Shaping a nanobody against the toxin RelE

The target is the addiction module toxin RelE: MIYELAFDHRALKEWQKLGHTVREQFKKKLSERLINPRVPAAKLHGHTDRYKIKLRASGYRLVYQVIDEKVVLLVISVGKREGSDVYHMADTR

The starting binder is a nanobody: QVQLVESGGGLVQPGGSLRLSCAASGRILYSNTMNWVRQPPGKGLEWVSGIYEFDGSTTYADSVEGRFTIIRDNDKKMVYLQMTSLKTEDTAVYYCARTDILRDSLVYEGQGTQVTVSS

Structure prediction before any mutation:
């Protein structure tokens, strides 16, 4: 089963601010997750079916949620680790 | 393939209203945005408005915000552009277009519909 990608509207704005290289790196990782969205090592606690993607070189993080009812992988937030960080932004969404 | 067919254009006086329609065939993906773009005479394409398939959120170019409304009817696979307070600067061929978040290209399949705003 291949999931469809969607974005929370706030995450879409964050995505659009990313540089080209960072977006391409995330696109590659997301393409893999659309086929196998549940990666145990990437699972976040405290929310239903939320997972992370890390880009170690750039320090960017992306949080997504798996929504089986729509067969959707929903991007909740994306940003650099160092700010109020992507995980805190995801918690408010 | 998804085909997009525009209709509803015409001649209207300044201050008038017009509603454009876009009929889509095929499935519109959650990752898609459905857009209106326009080409004024002798100029390039200008983005007007978009509606995000997943949650229905809308965006508008500054030049049309407050005057134009993009509307979606997924049951009928229709997207509309409700235009009010039309200006001569709104004269253009209007196209319905599909974009995808993972693609940086505009998919553009319609023939367009002419809107002429003239006294």

The site includes RelE strand residues Glu4 to Phe7, Ile67, Val72 and Leu74, and helical residues such as His9, Leu12, Trp15, Arg23 and Lys27. The nanobody's CDR1 loop meets target Glu4 and Leu5, CDR2 covers the nonpolar patch around target Ala6, and CDR3 reaches target Phe7 and Lys27. Numbering is sequential along each chain, and residues belong to the binder unless marked as the target's.

All structures here are computed rather than measured, so every effect on binding is a prediction. Each step mutates the incumbent, the best design so far, and is compared with it.

What does Tyr52His/Leu102Arg do? The pair is predicted to impair binding. Tyr52 hydrogen-bonds to the backbone of target Phe7, while Leu102 rests against target Leu5 and Lys27. The variant cannot be placed reliably, so its contacts are unknown, but arginine may be unwelcome between a nonpolar side chain and a positive one.

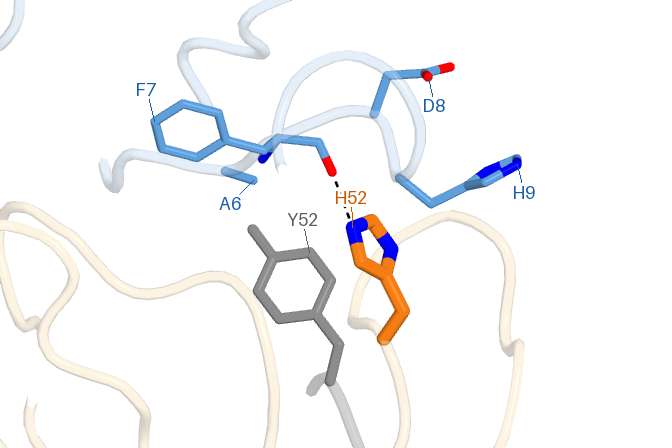
Tyr52His is shown with the old side chain gray, the new one orange and target Ala6 to His9 blue. Dashes in these pictures mark polar contacts in a single prediction; a bond that most other predictions lack is treated as absent in the text.

How does Ile28Pro/Leu29Phe/Met34Ile/Phe54Arg fare? It is predicted to diminish binding, and yields no dependable pose. Of the replaced residues, only Phe54 has substantial contacts, covering target Ala6, Val72 and Leu74. A charge on that greasy patch is a plausible cost, though the other mutations could distort CDR1.

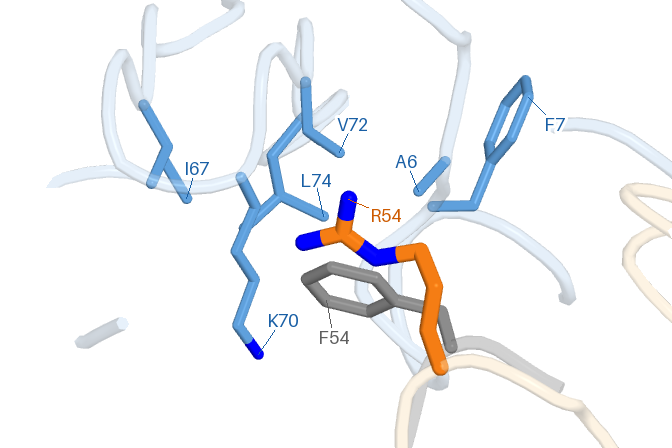
Phe54Arg is overlaid on the incumbent's pose near target Ala6, Val72 and Leu74.

What follows from Tyr52Phe/Ile101Leu/Leu102Tyr/Asp104Tyr? These mutations are predicted to impair binding. They remove the Tyr52 hydroxyl and reshape CDR3, where Ile101 lies against target Phe7 and Leu12. With the variant's position uncertain, contacts cannot tell us which change matters.

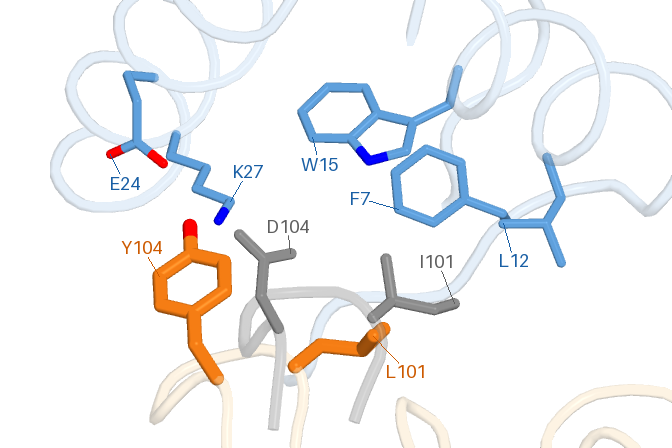
Ile101Leu and Asp104Tyr are laid onto the incumbent's pose beside target Phe7, Leu12, Trp15 and Lys27.

And Arg27Asn/Ser31Ile/Tyr52Phe/Asp55Asn? This set is predicted to diminish binding. In the incumbent, Arg27 forms a salt bridge with target Glu4, and Ser31 pairs backbone to backbone with target Leu5. Neutral asparagine cannot keep the bridge, which may contribute, but no trustworthy pose emerges to check.

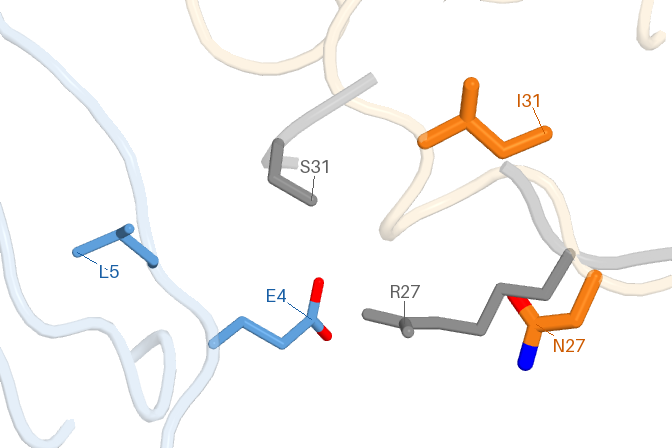
Arg27Asn and Ser31Ile are superimposed on the incumbent's pose by target Glu4 and Leu5.

What about Asp104Lys alone? Reversing this CDR3 charge is predicted to impair binding. Asp104 has no consistent partner and the variant has no clear placement, so contacts offer no explanation. Repulsion from nearby target Arg23 and Lys27 is one possibility.

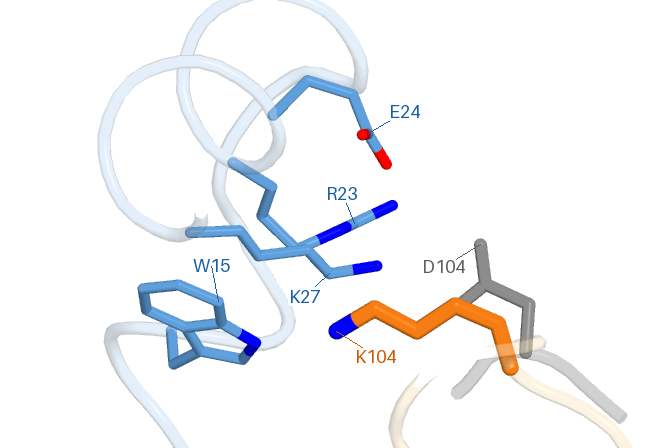
Asp104Lys is overlaid on the incumbent's pose near target Trp15, Arg23, Glu24 and Lys27.

What happens with Phe54Trp/Ser57Thr in CDR2? The pair is predicted to boost binding greatly, and the variant becomes the incumbent. Trp54 keeps phenylalanine's contacts with target Ala6, Val72 and Leu74 and extends to target Ile67 and Lys70, while Tyr30 releases that lysine. Thr57 now grazes target His9, to which Asp55 gains a hydrogen bond. The larger ring probably covers the nonpolar patch more fully, although neither mutation is tested alone.

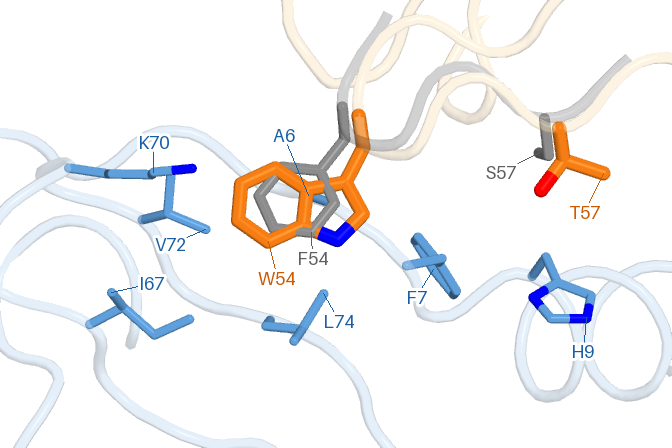
Phe54Trp and Ser57Thr appear with target Ala6, His9, Ile67, Lys70, Val72 and Leu74.

How does Leu29Ile/Tyr30Val in CDR1 compare? It is predicted to diminish binding sharply. Tyr30 lies against target Glu4 and Val72 and makes a backbone hydrogen bond to that glutamate. Val30 loses the bond and only skims the surface, and position 29 gives up its faint touch on target Glu4. Valine may be too short to hold the loop against the strands.

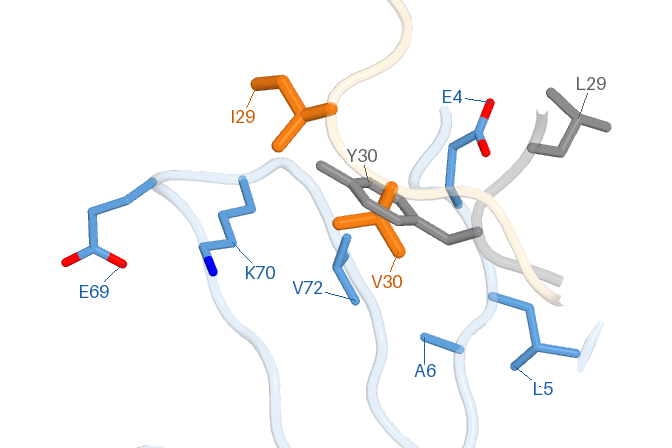
Tyr30Val and Leu29Ile are drawn with target Glu4, Ala6 and Val72.

What does Ser31Met change? Predicted binding stays about the same, so the incumbent keeps serine. Methionine settles onto target Leu5, which serine only brushes, and Leu102 picks up target Phe7. Extra contact evidently need not bring a net gain.

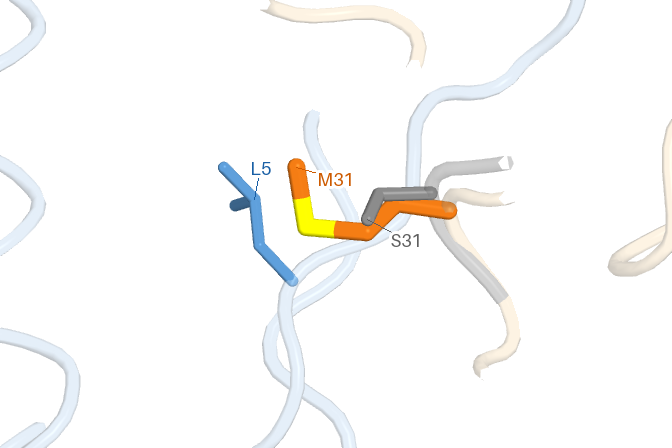
Ser31Met is shown beside target Leu5.

Where does Tyr30His/Ser31Arg/Tyr52Glu/Leu102Val lead? The combination is predicted to impair binding severely, and no reliable complex emerges. Tyr30 on target Val72 and Tyr52 on target Phe7 give way to more polar residues, while the side chain meeting target Leu5 and Lys27 at position 102 shrinks. Nonpolar packing may suffer in all three loops at once.

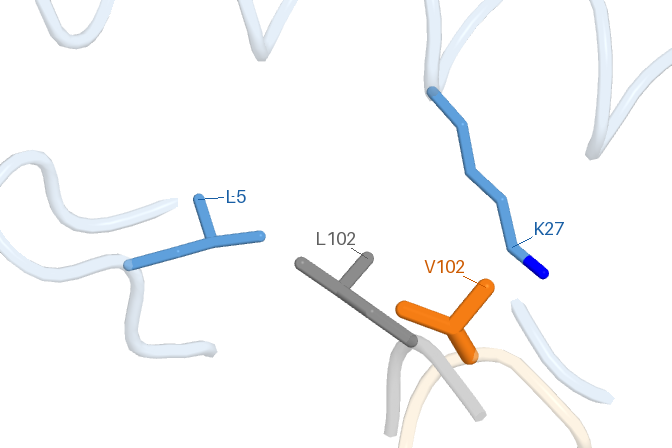
Leu102Val is laid onto the incumbent's pose next to target Leu5 and Lys27.

What is the effect of Ile101Val? Trimming one carbon is predicted to improve binding, and Val101 is carried forward. It retains target Phe7 and Leu12 but lets go of target Trp15, while neighboring Leu102 gains contact with target Phe7. The smaller side chain may let CDR3 seat more comfortably.

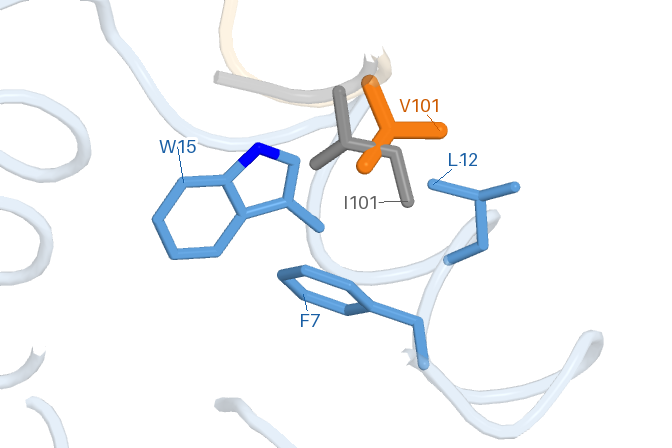
Ile101Val appears among target Phe7, Leu12 and Trp15.

How about Asp55Tyr/Arg103Phe? This step is predicted to diminish binding. Tyr55 leans on target Asp8 and His9 but lacks aspartate's hydrogen bond to the histidine. Phe103, replacing an unengaged arginine, scarcely reaches target Lys27. Tyr52 also loses its packing on target Phe7 and Leu12, so the added rings seem to cost more than they supply.

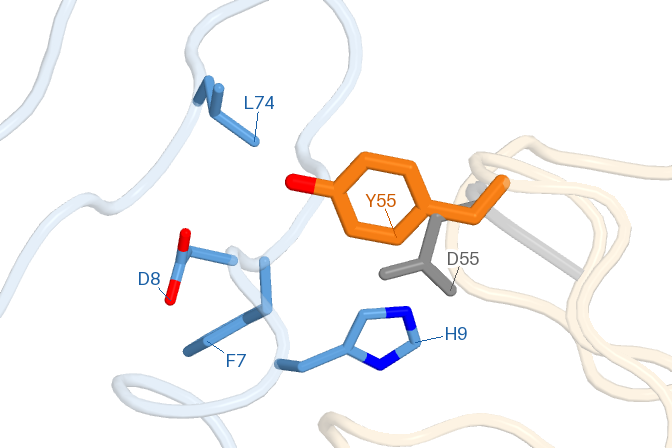
Asp55Tyr is drawn with target Phe7, Asp8, His9 and Leu74.

What comes of Tyr30Phe/Ser31Thr/Tyr52Phe/Arg103Tyr? Together they are predicted to impair binding greatly. Phe30 keeps tyrosine's contacts and adds target Ala6, Thr31 meets target Leu5 and Phe7, and Tyr103 brushes target Lys27. Phe52 preserves its packing but cannot hydrogen-bond to the backbone of target Phe7. That is the evident loss, yet the contacts do not account for so large a drop.

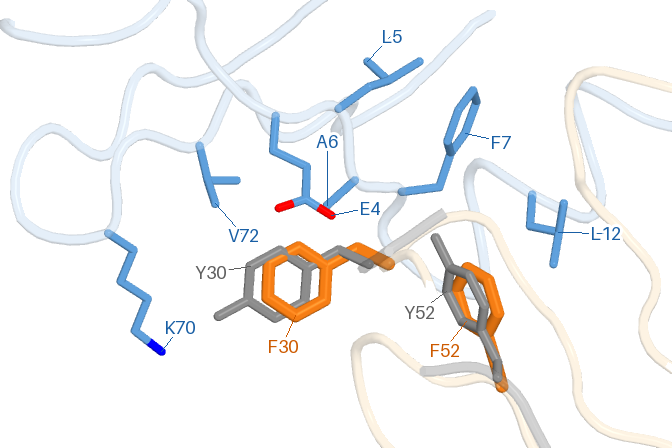
Tyr30Phe and Tyr52Phe are shown with target Glu4, Ala6, Phe7, Leu12 and Val72.

What does Asn32Asp/Thr33Ile/Met34Leu/Tyr52Leu bring? It is predicted to boost binding, and all four mutations enter the incumbent. Ile33 reaches target Leu12, where threonine had no stable contact. Leu52 gives up target Phe7, hydrogen bond included, and sits against target His9 and Leu12. Positions 32 and 34 stay off the interface. Elsewhere, Tyr30 gains target Ala6, Ser31 gains target Phe7 and Asp55 bonds to the backbone of target His9, though Leu102 leaves target Trp15. The Tyr52 bond is thus dispensable here, perhaps because nonpolar packing around target Leu12 compensates.

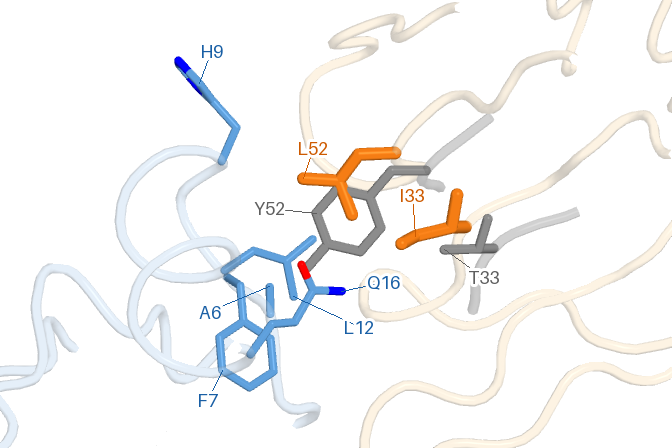
Tyr52Leu and Thr33Ile appear beside target Phe7, His9, Leu12 and Gln16.

How does Thr57Glu/Leu102Ile perform? It leaves predicted binding essentially unchanged and is not kept. Ile102 preserves leucine's contacts and adds target Phe7. Glu57 still touches target His9 but loses threonine's hydrogen bond, and Asp55 comes close to the like charge of target Asp8. Gains and losses may cancel.

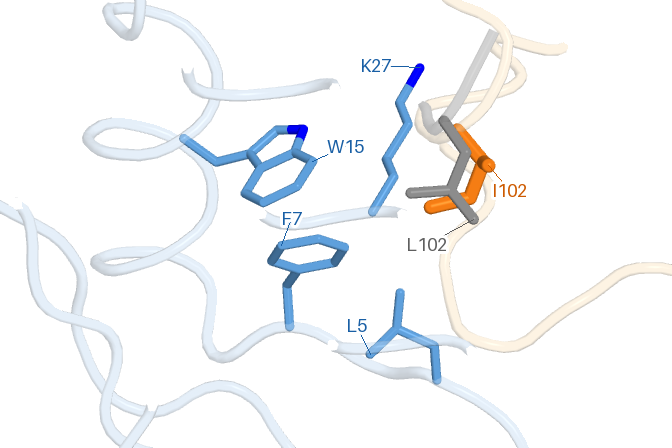
Leu102Ile is drawn with target Leu5, Phe7, Trp15 and Lys27.

And Val101Trp? This mutation is predicted to diminish binding steeply. Tryptophan abandons valine's place on target Phe7 and Leu12 for target Leu5, Lys27, Leu30 and Leu34, and Leu102 loses its own packing. Thr57 no longer bonds to target His9, and Asp104 approaches the negative target Glu24. Despite some new CDR1 contacts, the bulky ring appears to push CDR3 out of place.

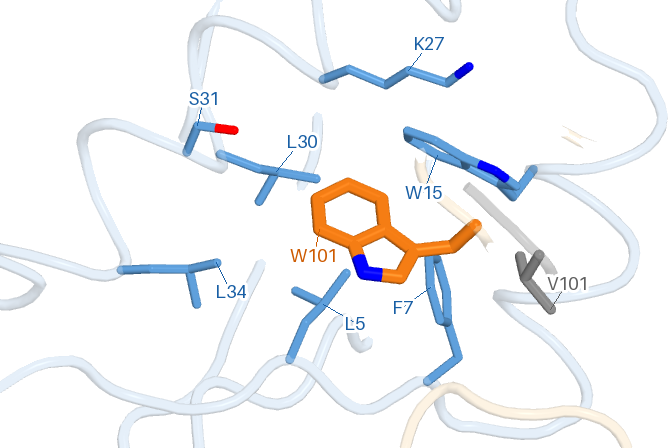
Val101Trp is shown among target Leu5, Phe7, Lys27, Leu30 and Leu34.

What results from Arg27Glu/Leu102Val? The pair is predicted to impair binding. Glu27 cannot form arginine's salt bridge with target Glu4. Val102 keeps the backbone hydrogen bond to target Lys27 but no longer nestles against that residue or target Leu5, presumably for lack of reach. Either loss could be responsible.

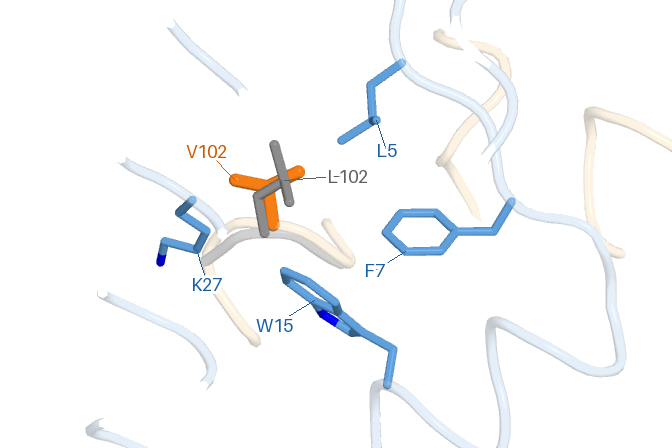
Leu102Val appears with target Leu5, Phe7, Trp15 and Lys27.

How does Leu29Phe/Thr57Asp/Val101Ile/Asp104Leu turn out? It is predicted to diminish binding greatly. Phe29 makes firmer contact with target Glu4, but Leu104 forfeits the salt bridge that Asp104 by now makes with target Arg23. Asp57 loses the hydrogen bond to target His9, and Asp55 nears target Asp8. Ile101 holds target Leu12, while both it and Ser31 lose target Phe7. The polar and packing losses probably add up.

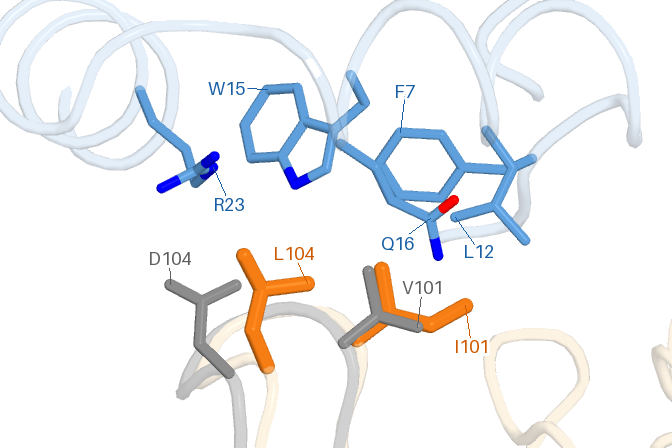
Val101Ile and Asp104Leu are drawn with target Phe7, Leu12, Trp15 and Arg23.

The best design overall carries Asn32Asp/Thr33Ile/Met34Leu/Tyr52Leu/Phe54Trp/Ser57Thr/Ile101Val, which together are predicted to improve binding greatly over the start. Its sequence is: QVQLVESGGGLVQPGGSLRLSCAASGRILYSDILNWVRQPPGKGLEWVSGILEWDGTTTYADSVEGRFTIIRDNDKKMVYLQMTSLKTEDTAVYYCARTDVLRDSLVYEGQGTQVTVSS

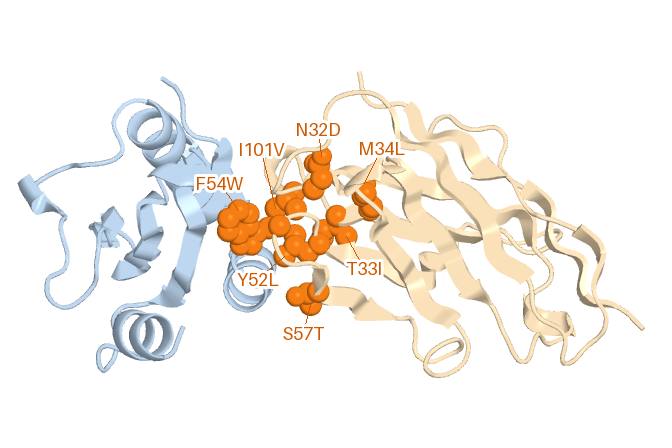
The whole final complex shows RelE in pale blue and the nanobody in pale orange, with side chains that differ from the start as orange spheres.

Against RelE, the predictions favor nonpolar side chains sized to each patch. Position 54 suits a broad tryptophan ring over target Ala6, Ile67, Lys70, Val72 and Leu74, with Tyr30 alongside on target Glu4. The surface around target Phe7 and Leu12 suits aliphatic residues: valine at 101 and, as part of a joint change, isoleucine at 33 and leucine at 52. At 102, leucine or perhaps isoleucine spans target Leu5 and Lys27.

Around this core, the models favor matched polar partners: Arg27 for target Glu4, Asp104 for target Arg23, and Asp55 and Thr57 for target His9. They argue against bulk at 101 and lysine at 104. Less directly, since those mutations come in groups, they also disfavor charge at 54 or 102, short side chains at 30 or 102, and trading polar partners for extra hydrophobic contact.